Q: The target is a YqcC family protein from Gammaproteobacteria, with this sequence: MTSTTPDRLYIAIAAELLDIRAEMSALQLWQSEAPCEEALASHAPFCVDTLEFTQWVQFVFLVRMHKVIEQRQPLPQSCDIAPMAEEYFKQHGGAGNALINSLRRVDDLISGRADAALKRAPLSS

The starting minibinder is: QNELEEILKNAKTRFELLEDMSFLFRKKTGSKEAATEMLEIALEGGLSPEEIVELFEKFMKEIKEQ

The predicted pose of the binder on its target:
């Protein structure tokens, strides 16, 4: 049996990636200059040794997902970015909640929990 | 401004063009919902780069007429 990702799942993920970009821009976390190639090539999880979390989202995760959507590549089997976002924004008094919520929906969509993503109550700002 | 011209000159792929155009639309109009709708129409329809630009212009015109 060939496993294929339905078009509507790619479309739902793409819509969340647009939200993530807009929310990062509103927080002034969207950068015009990319980190150097060496920093992007880190083998550590989330490039924790070379990148801030939001740089990893912008220059590693979104770049990879744009390619996945463009080329209809298989989605990763699981995705757990939202806990990292919750930790990163812990000291921001709720300012990151919209971004955290968007990342939770992406985690659920990629991980095959689409129904849960639709029913989950968002974090309040 | 020249933001639209920058997008058209710099886009390397169809999805990159679409994502940049959708973000520009959202930024200019403030409408999250319309920007998402435009993105979804273009992806679902498999629109070409030319059709994406036409869709953007159609959506901008419709927002102005509301």
């Amino acid at each position: 049996m060939t496993s294929t990702t339905p078009d509507r799942l790619y479309i739902a993920i793409a819509a969340e990636l647009l939200d993530i970009r807009a929310e990062m821009s509103a927080l002034q976390l969207w950068q015009s200059e990319a980190p150097c190639e060496e920093a992007l090539a880190s083998h550590a999880p989330f490039c924790v040794d070379t990148l801030e979390f939001t740089q990893w989202v912008q220059f590693v995760f979104l770049v990879r997902m744009h390619k996945v959507i463009e080329q209809r590549q298989p989605l990763p089997q699981s995705c757990d970015i939202a806990p990292m976002a919750e930790e990163y924004f812990k000291q921001h008094g709720g300012a990151g909640n919209a971004l955290i919520n968007s990342l939770r929906r992406v985690d659920d969509l990629i991980s095959g929990r689409a129904d849960a993503a639709l029913k989950r109550a968002p974090l309040s700002s | 401004q020249n933001e639209l011209e920058e997008i058209l000159k710099n886009a390397k792929t169809r999805f990159e063009l679409l994502e940049d155009m959708s973000f520009l639309f959202r930024k200019k109009t403030g409408s999250k919902e319309a920007a998402t709708e435009m993105l979804e129409i273009a992806l679902e329809g498999g629109l070409s780069p030319e059709e994406i630009v036409e869709l953007f212009e159609k959506f901008m015109k419709e927002i102005k007429e509301q």

A: Every structure and every change in binding discussed here is a prediction, not a measurement.

Q: The starting design is the template for the first step, F15Q/L39F. Binder F15, in helix 2, packs on target A14, H66, I69 and E70, with a backbone hydrogen bond to E70. Binder L39, in helix 3, lies against target A14 and A15. How would you characterise the impact on the bound state?

A: It is predicted to be greatly destabilised, and no reliable pose emerges. Glutamine may be a poor substitute for the nestled ring, or phenylalanine may crowd the alanines; the pair cannot tell us which.

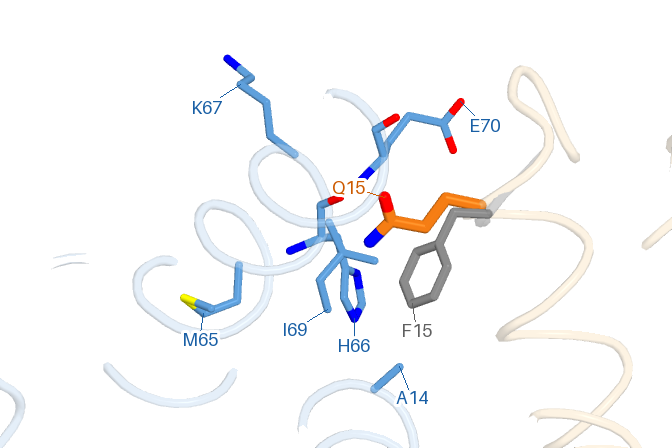
Binder F15Q is laid onto the template's pose, with the old side chain gray, the new one orange and target residues, including A14, H66, I69 and E70, blue. In every panel, a dashed line is a polar contact in that particular model; the text follows the consensus of the predictions, so the two can differ.

Q: Binder S22, in helix 2, rests on target L18. Which direction does affinity move with S22G?

A: Sharply downward, in the prediction. Glycine hardly reaches L18, and binder F15 loses its backbone hydrogen bond, although binder R14 gains a salt bridge to target E70. Removing the side chain probably leaves a gap, and glycine may also loosen the helix.

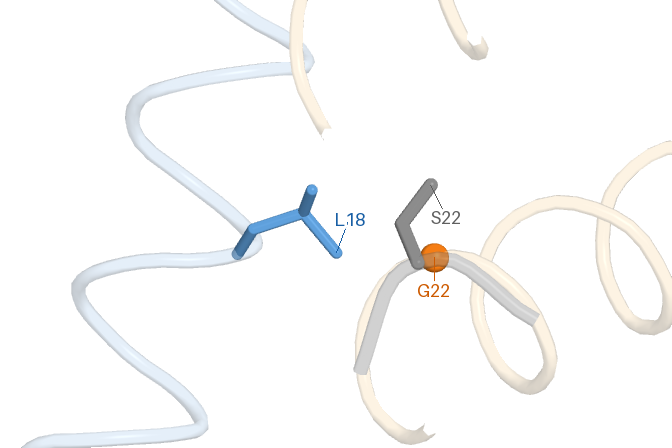
Binder S22G is shown beside target L18.

Q: Binder L43 and E44, in helix 3, both pack on target I11. Is the L43D/E44V variant predicted to bind more strongly?

A: No, it appears to bind far more weakly. D43 keeps contact with I11 and forms a salt bridge with target R72, while V44 only grazes target D7 and I11. A charge beside the hydrophobic I11 may be costly, as may valine's shorter reach.

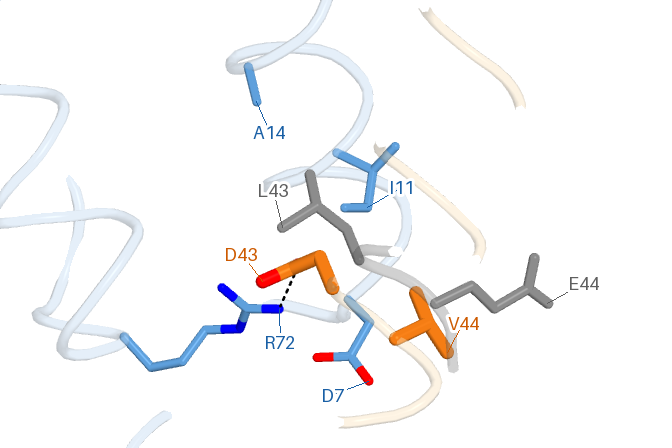
Binder L43D/E44V is shown with target D7, I11, A14 and R72.

Q: If L39I went into the binder, replacing the leucine on target A14 and A15, would the complex be more or less stable?

A: Less stable, by the prediction. I39 touches target A14 and L18 instead, and binder F23 comes off target S25. Both side chains are equally large and hydrophobic, so shape likely matters: isoleucine branches closer to the backbone and may fit this surface less well.

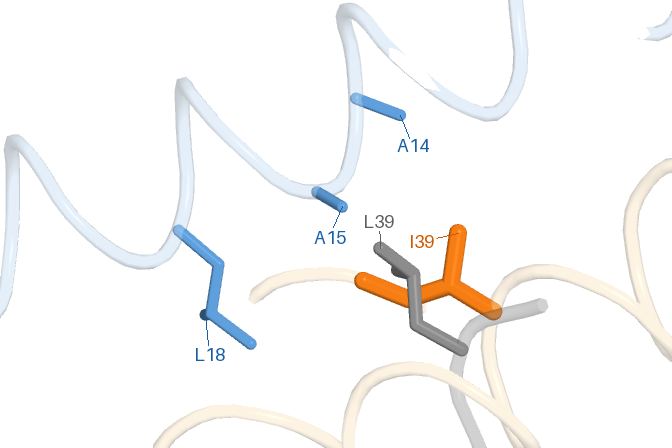
Binder L39I is shown with target A14, A15 and L18.

Q: Claim: S22K, which swaps the binder's serine on target L18 for lysine, binds about as well as the template. True or false?

A: False; predicted binding is much worse, with no dependable pose. A long, charged side chain probably cannot fit against L18. Together with the glycine result, this suggests a tight space that suits serine.

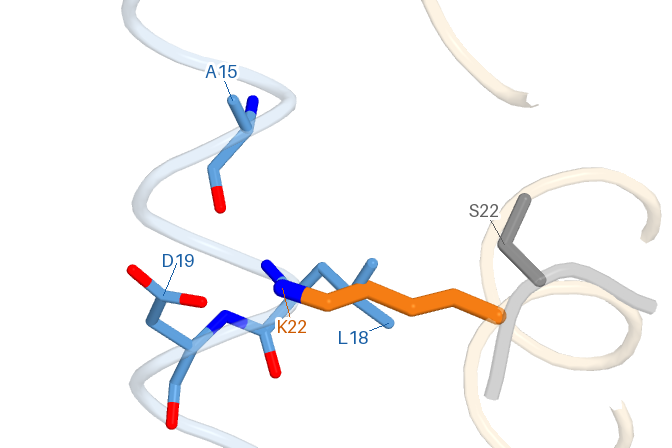
Binder S22K is overlaid on the template's pose near target A15, L18 and D19.

Q: How would binding shift if the binder took on L43Y alone, changing the leucine that sits on target I11?

A: It would probably not shift. Y43 spreads over target D7, Y10, I11, I69 and R72, and hydrogen bonds to the I69 backbone and, through its own backbone, to R72. But binder F15 loses its hydrogen bond, and binder F23 and R26 lose some packing. Gains and losses may cancel, so the template stays.

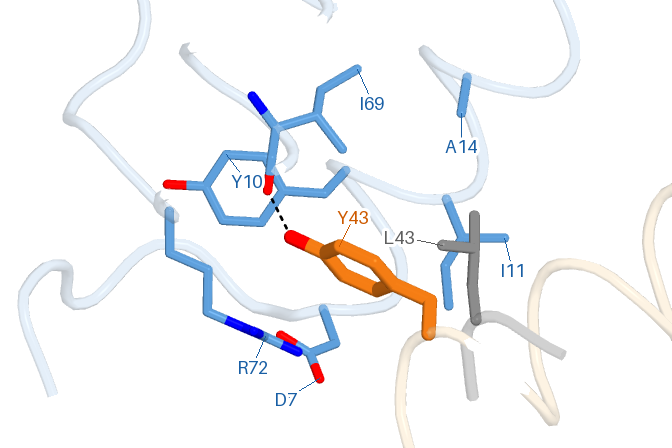
Binder L43Y is shown with target D7, Y10, I11, A14, I69 and R72.

Q: Binder F23, in helix 2, covers target L18, R21, A22 and S25, and binder E44 leans on target I11. What does F23Y/E44V do to the bound state?

A: It is heavily destabilised in the model. Y23 hydrogen bonds to S25 and keeps R21 and A22 but leaves L18, while V44 again only brushes the target. Both pairs containing E44V fare badly, which casts suspicion on valine without isolating it.

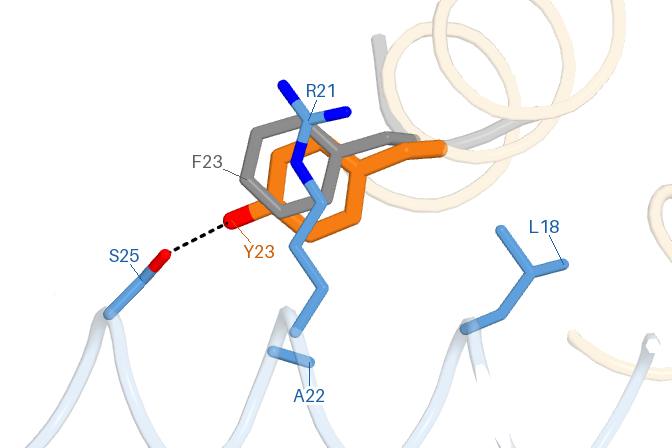
Binder F23Y is shown with target L18, R21, A22 and S25.

Q: F15Y/L39K changes the binder's ring on target A14, H66, I69 and E70, and its leucine on target A14 and A15. Which way does affinity move?

A: The predicted move is steeply downward, and the binder finds no convincing placement. The added hydroxyl may lack room, or lysine may bring a charge onto a nonpolar patch. Either could be enough.

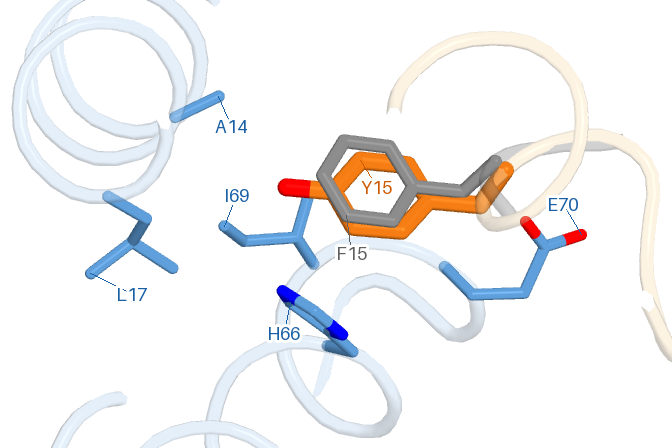
Binder F15Y is superimposed on the template's pose among target A14, L17, H66, I69 and E70.

Q: Binder E19, in helix 2, skims target L17, L18, R21 and H66, and binder A35, in helix 3, skims target L18. Is E19T/A35V predicted to bind more strongly?

A: No, it appears to bind more weakly. Both new residues remain in marginal contact, but binder F15 leaves target A14, binder S22 leaves target L18, and binder E44 approaches the like-charged target D7. These branched side chains may disturb how the helices sit.

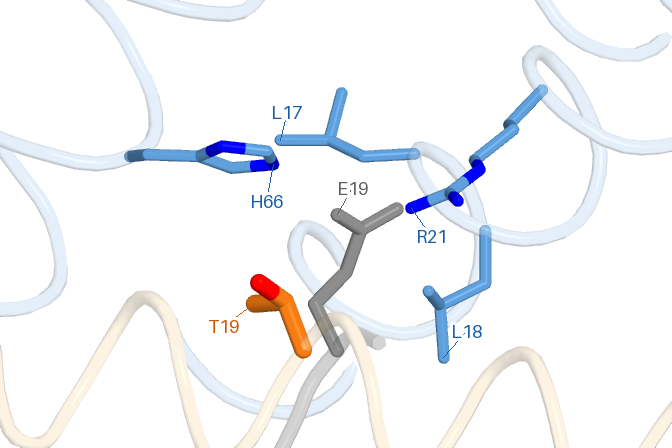
Binder E19T is shown with target L17, L18, R21 and H66.

Q: Binder R26, in helix 2, forms a salt bridge with target D19 and packs on target A22. Would R26A make the complex more or less stable?

A: Less stable, as modelled. Alanine has no lasting contact with the target, and a new hydrogen bond from binder E19 to target H66 does not make up for that. Arginine's charge and reach both seem useful here.

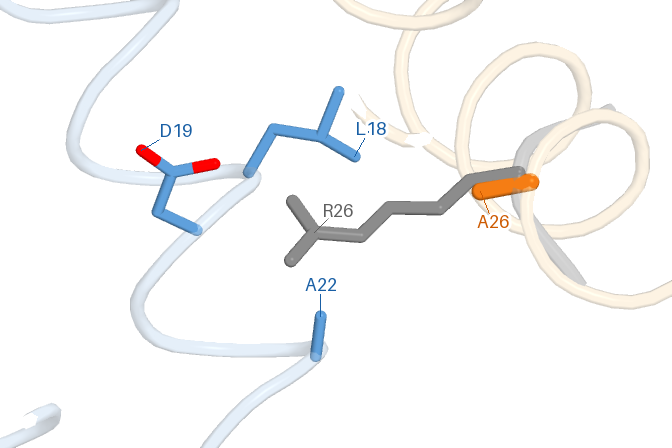
Binder R26A is shown with target L18, D19 and A22.

Q: Binder D20, in helix 2, forms a salt bridge with target R21. Claim: D20S and the template bind about equally. True or false?

A: True, they are predicted to bind about equally, and the template is kept. S20 scarcely touches R21, while binder R14 pairs with target E70 and binder E19 packs on target H66. Either the lost bridge contributes little, or these contacts compensate.

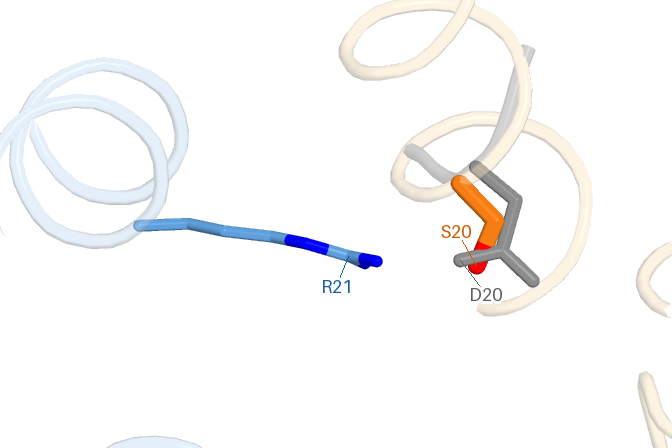
Binder D20S is shown beside target R21.

Q: Binder K32, in helix 3, has a salt bridge to target D19. How would binding shift with K32R?

A: It would probably strengthen, and this variant becomes the template. R32 makes the same salt bridge, so the contacts alone do not explain the gain. Arginine's flat guanidinium group may pair with the carboxylate in a better geometry.

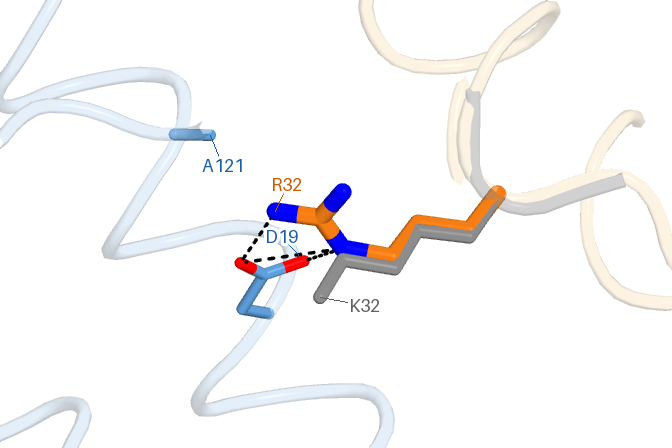
Binder K32R is shown with target D19 and A121.

Q: In this template, binder S22 packs on target L18 and binder R32 pairs with target D19. How would you characterise the impact of S22A/R32I on the bound state?

A: The prediction is a large destabilisation. A22 in the binder still packs on L18, but I32 loses the salt bridge, and binder F23 and R26 shed some packing. The missing charge is a plausible cause, though losing serine's hydroxyl could also matter.

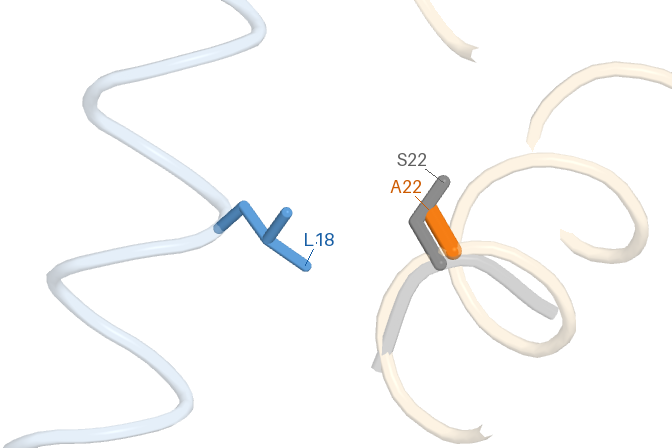
Binder S22A is shown beside target L18.

Q: Binder F23 now lies on target R21, A22 and S25, while binder T36, in helix 3, just brushes target A15 and L18. Where does affinity go with F23K/T36F?

A: Far downward, computationally, with no trustworthy pose. Lysine gives up the ring's flat surface and would put positive charge near R21, while a rigid ring at 36 might crowd the interface. Their effects cannot be separated.

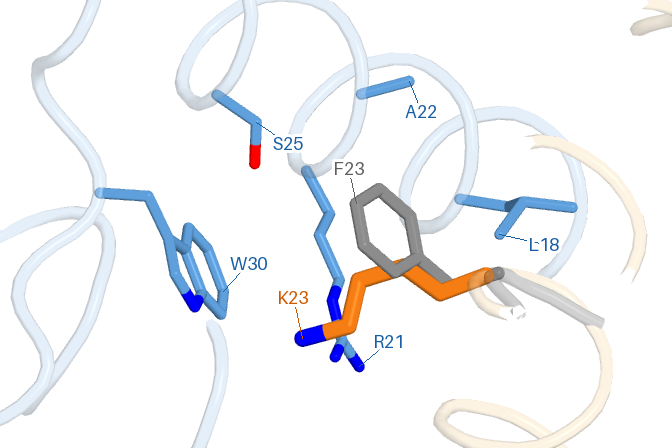
Binder F23K is laid onto the template's pose near target L18, R21, A22, S25 and W30.

Q: Binder D20 pairs with target R21, and binder A35 lightly touches target L18. Is D20E/A35G predicted to bind more strongly?

A: No, it appears weaker. E20 keeps the salt bridge and G35 remains marginal, while binder E19 loses packing on target L18 and binder F23 on target S25. Since position 20 tolerates serine, a helix loosened by glycine is a reasonable but unproven explanation.

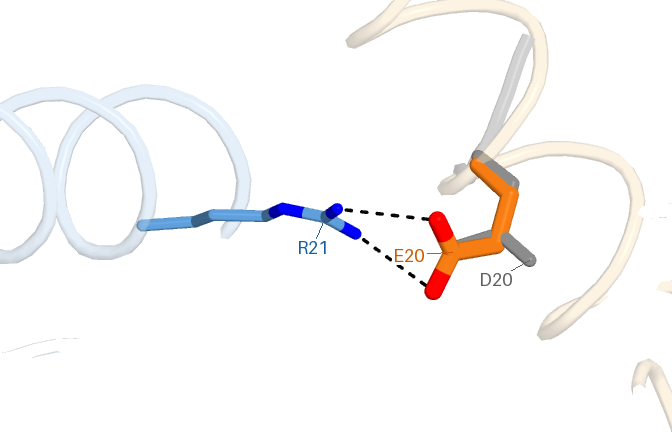
Binder D20E is shown beside target R21.

Q: Binder T36 grazes target A15 and L18, and binder L43 packs on target I11. With T36R/L43M, would the complex be more or less stable?

A: More stable, according to the prediction, so both mutations join the template. R36 forms salt bridges with target E16 and D19, packs on A15 and D19, and hydrogen bonds to the A15 backbone. M43 covers target I11 and A14. Binder T13 also gains a hydrogen bond to target E70, and binder E19 a salt bridge to target R21. Arginine plausibly suits the acidic patch and flexible methionine the nonpolar one, but neither can be credited alone.

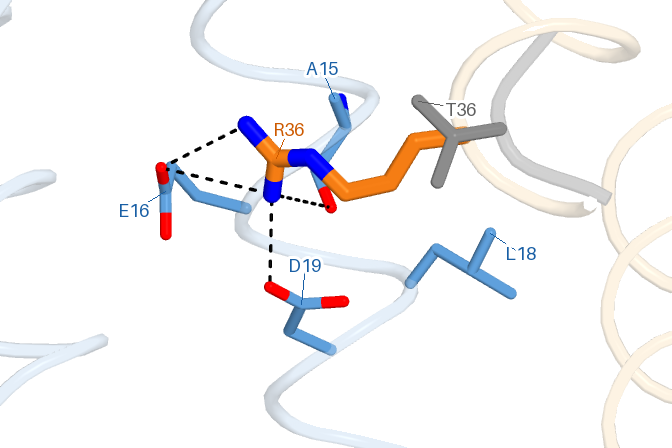
Binder T36R is shown with target A15, E16, L18 and D19.

Q: Which design is best overall?

A: The one carrying K32R/T36R/L43M, which has a confidently modelled interface and is predicted to bind far better than the start. Its sequence is: QNELEEILKNAKTRFELLEDMSFLFRKKTGSREAAREMLEIAMEGGLSPEEIVELFEKFMKEIKEQ

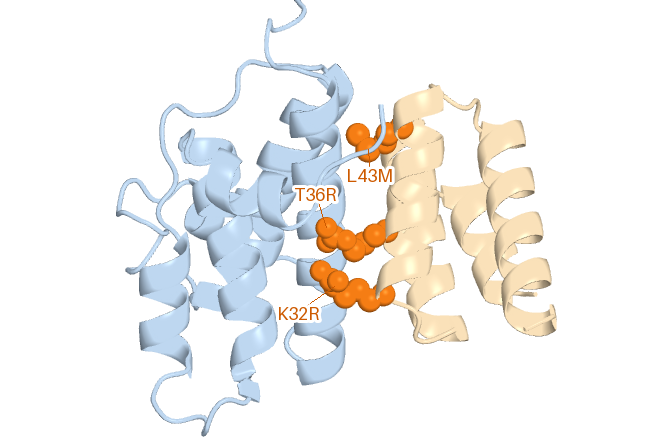
The whole final complex is shown with the target pale blue, the binder pale orange and the side chains that differ from the start as orange spheres.

Q: What does this target want from a binder?

A: The predictions favor positive charge facing target E16 and D19, supplied by arginines at binder positions 26, 32 and 36. They also favor close nonpolar packing: binder F15 against target A14, H66, I69 and E70, binder F23 on target R21, A22 and S25, and binder L39 on target A14 and L18. The evidence for both phenylalanines comes only from paired mutations.

Binder position 22 does best as a small serine against target L18. Position 43 accepts leucine, tyrosine or methionine over target I11, which binder E40 and E44 also cover, and position 20 can do without its salt bridge.

The predictions argue against glycine or lysine at binder position 22, isoleucine at 39 and removing the arginines around target D19. More tentatively, they disfavor valine at 44, changes to A35, and charged residues on the nonpolar patches. Extra contacts do not by themselves improve predicted binding, especially when existing ones slip.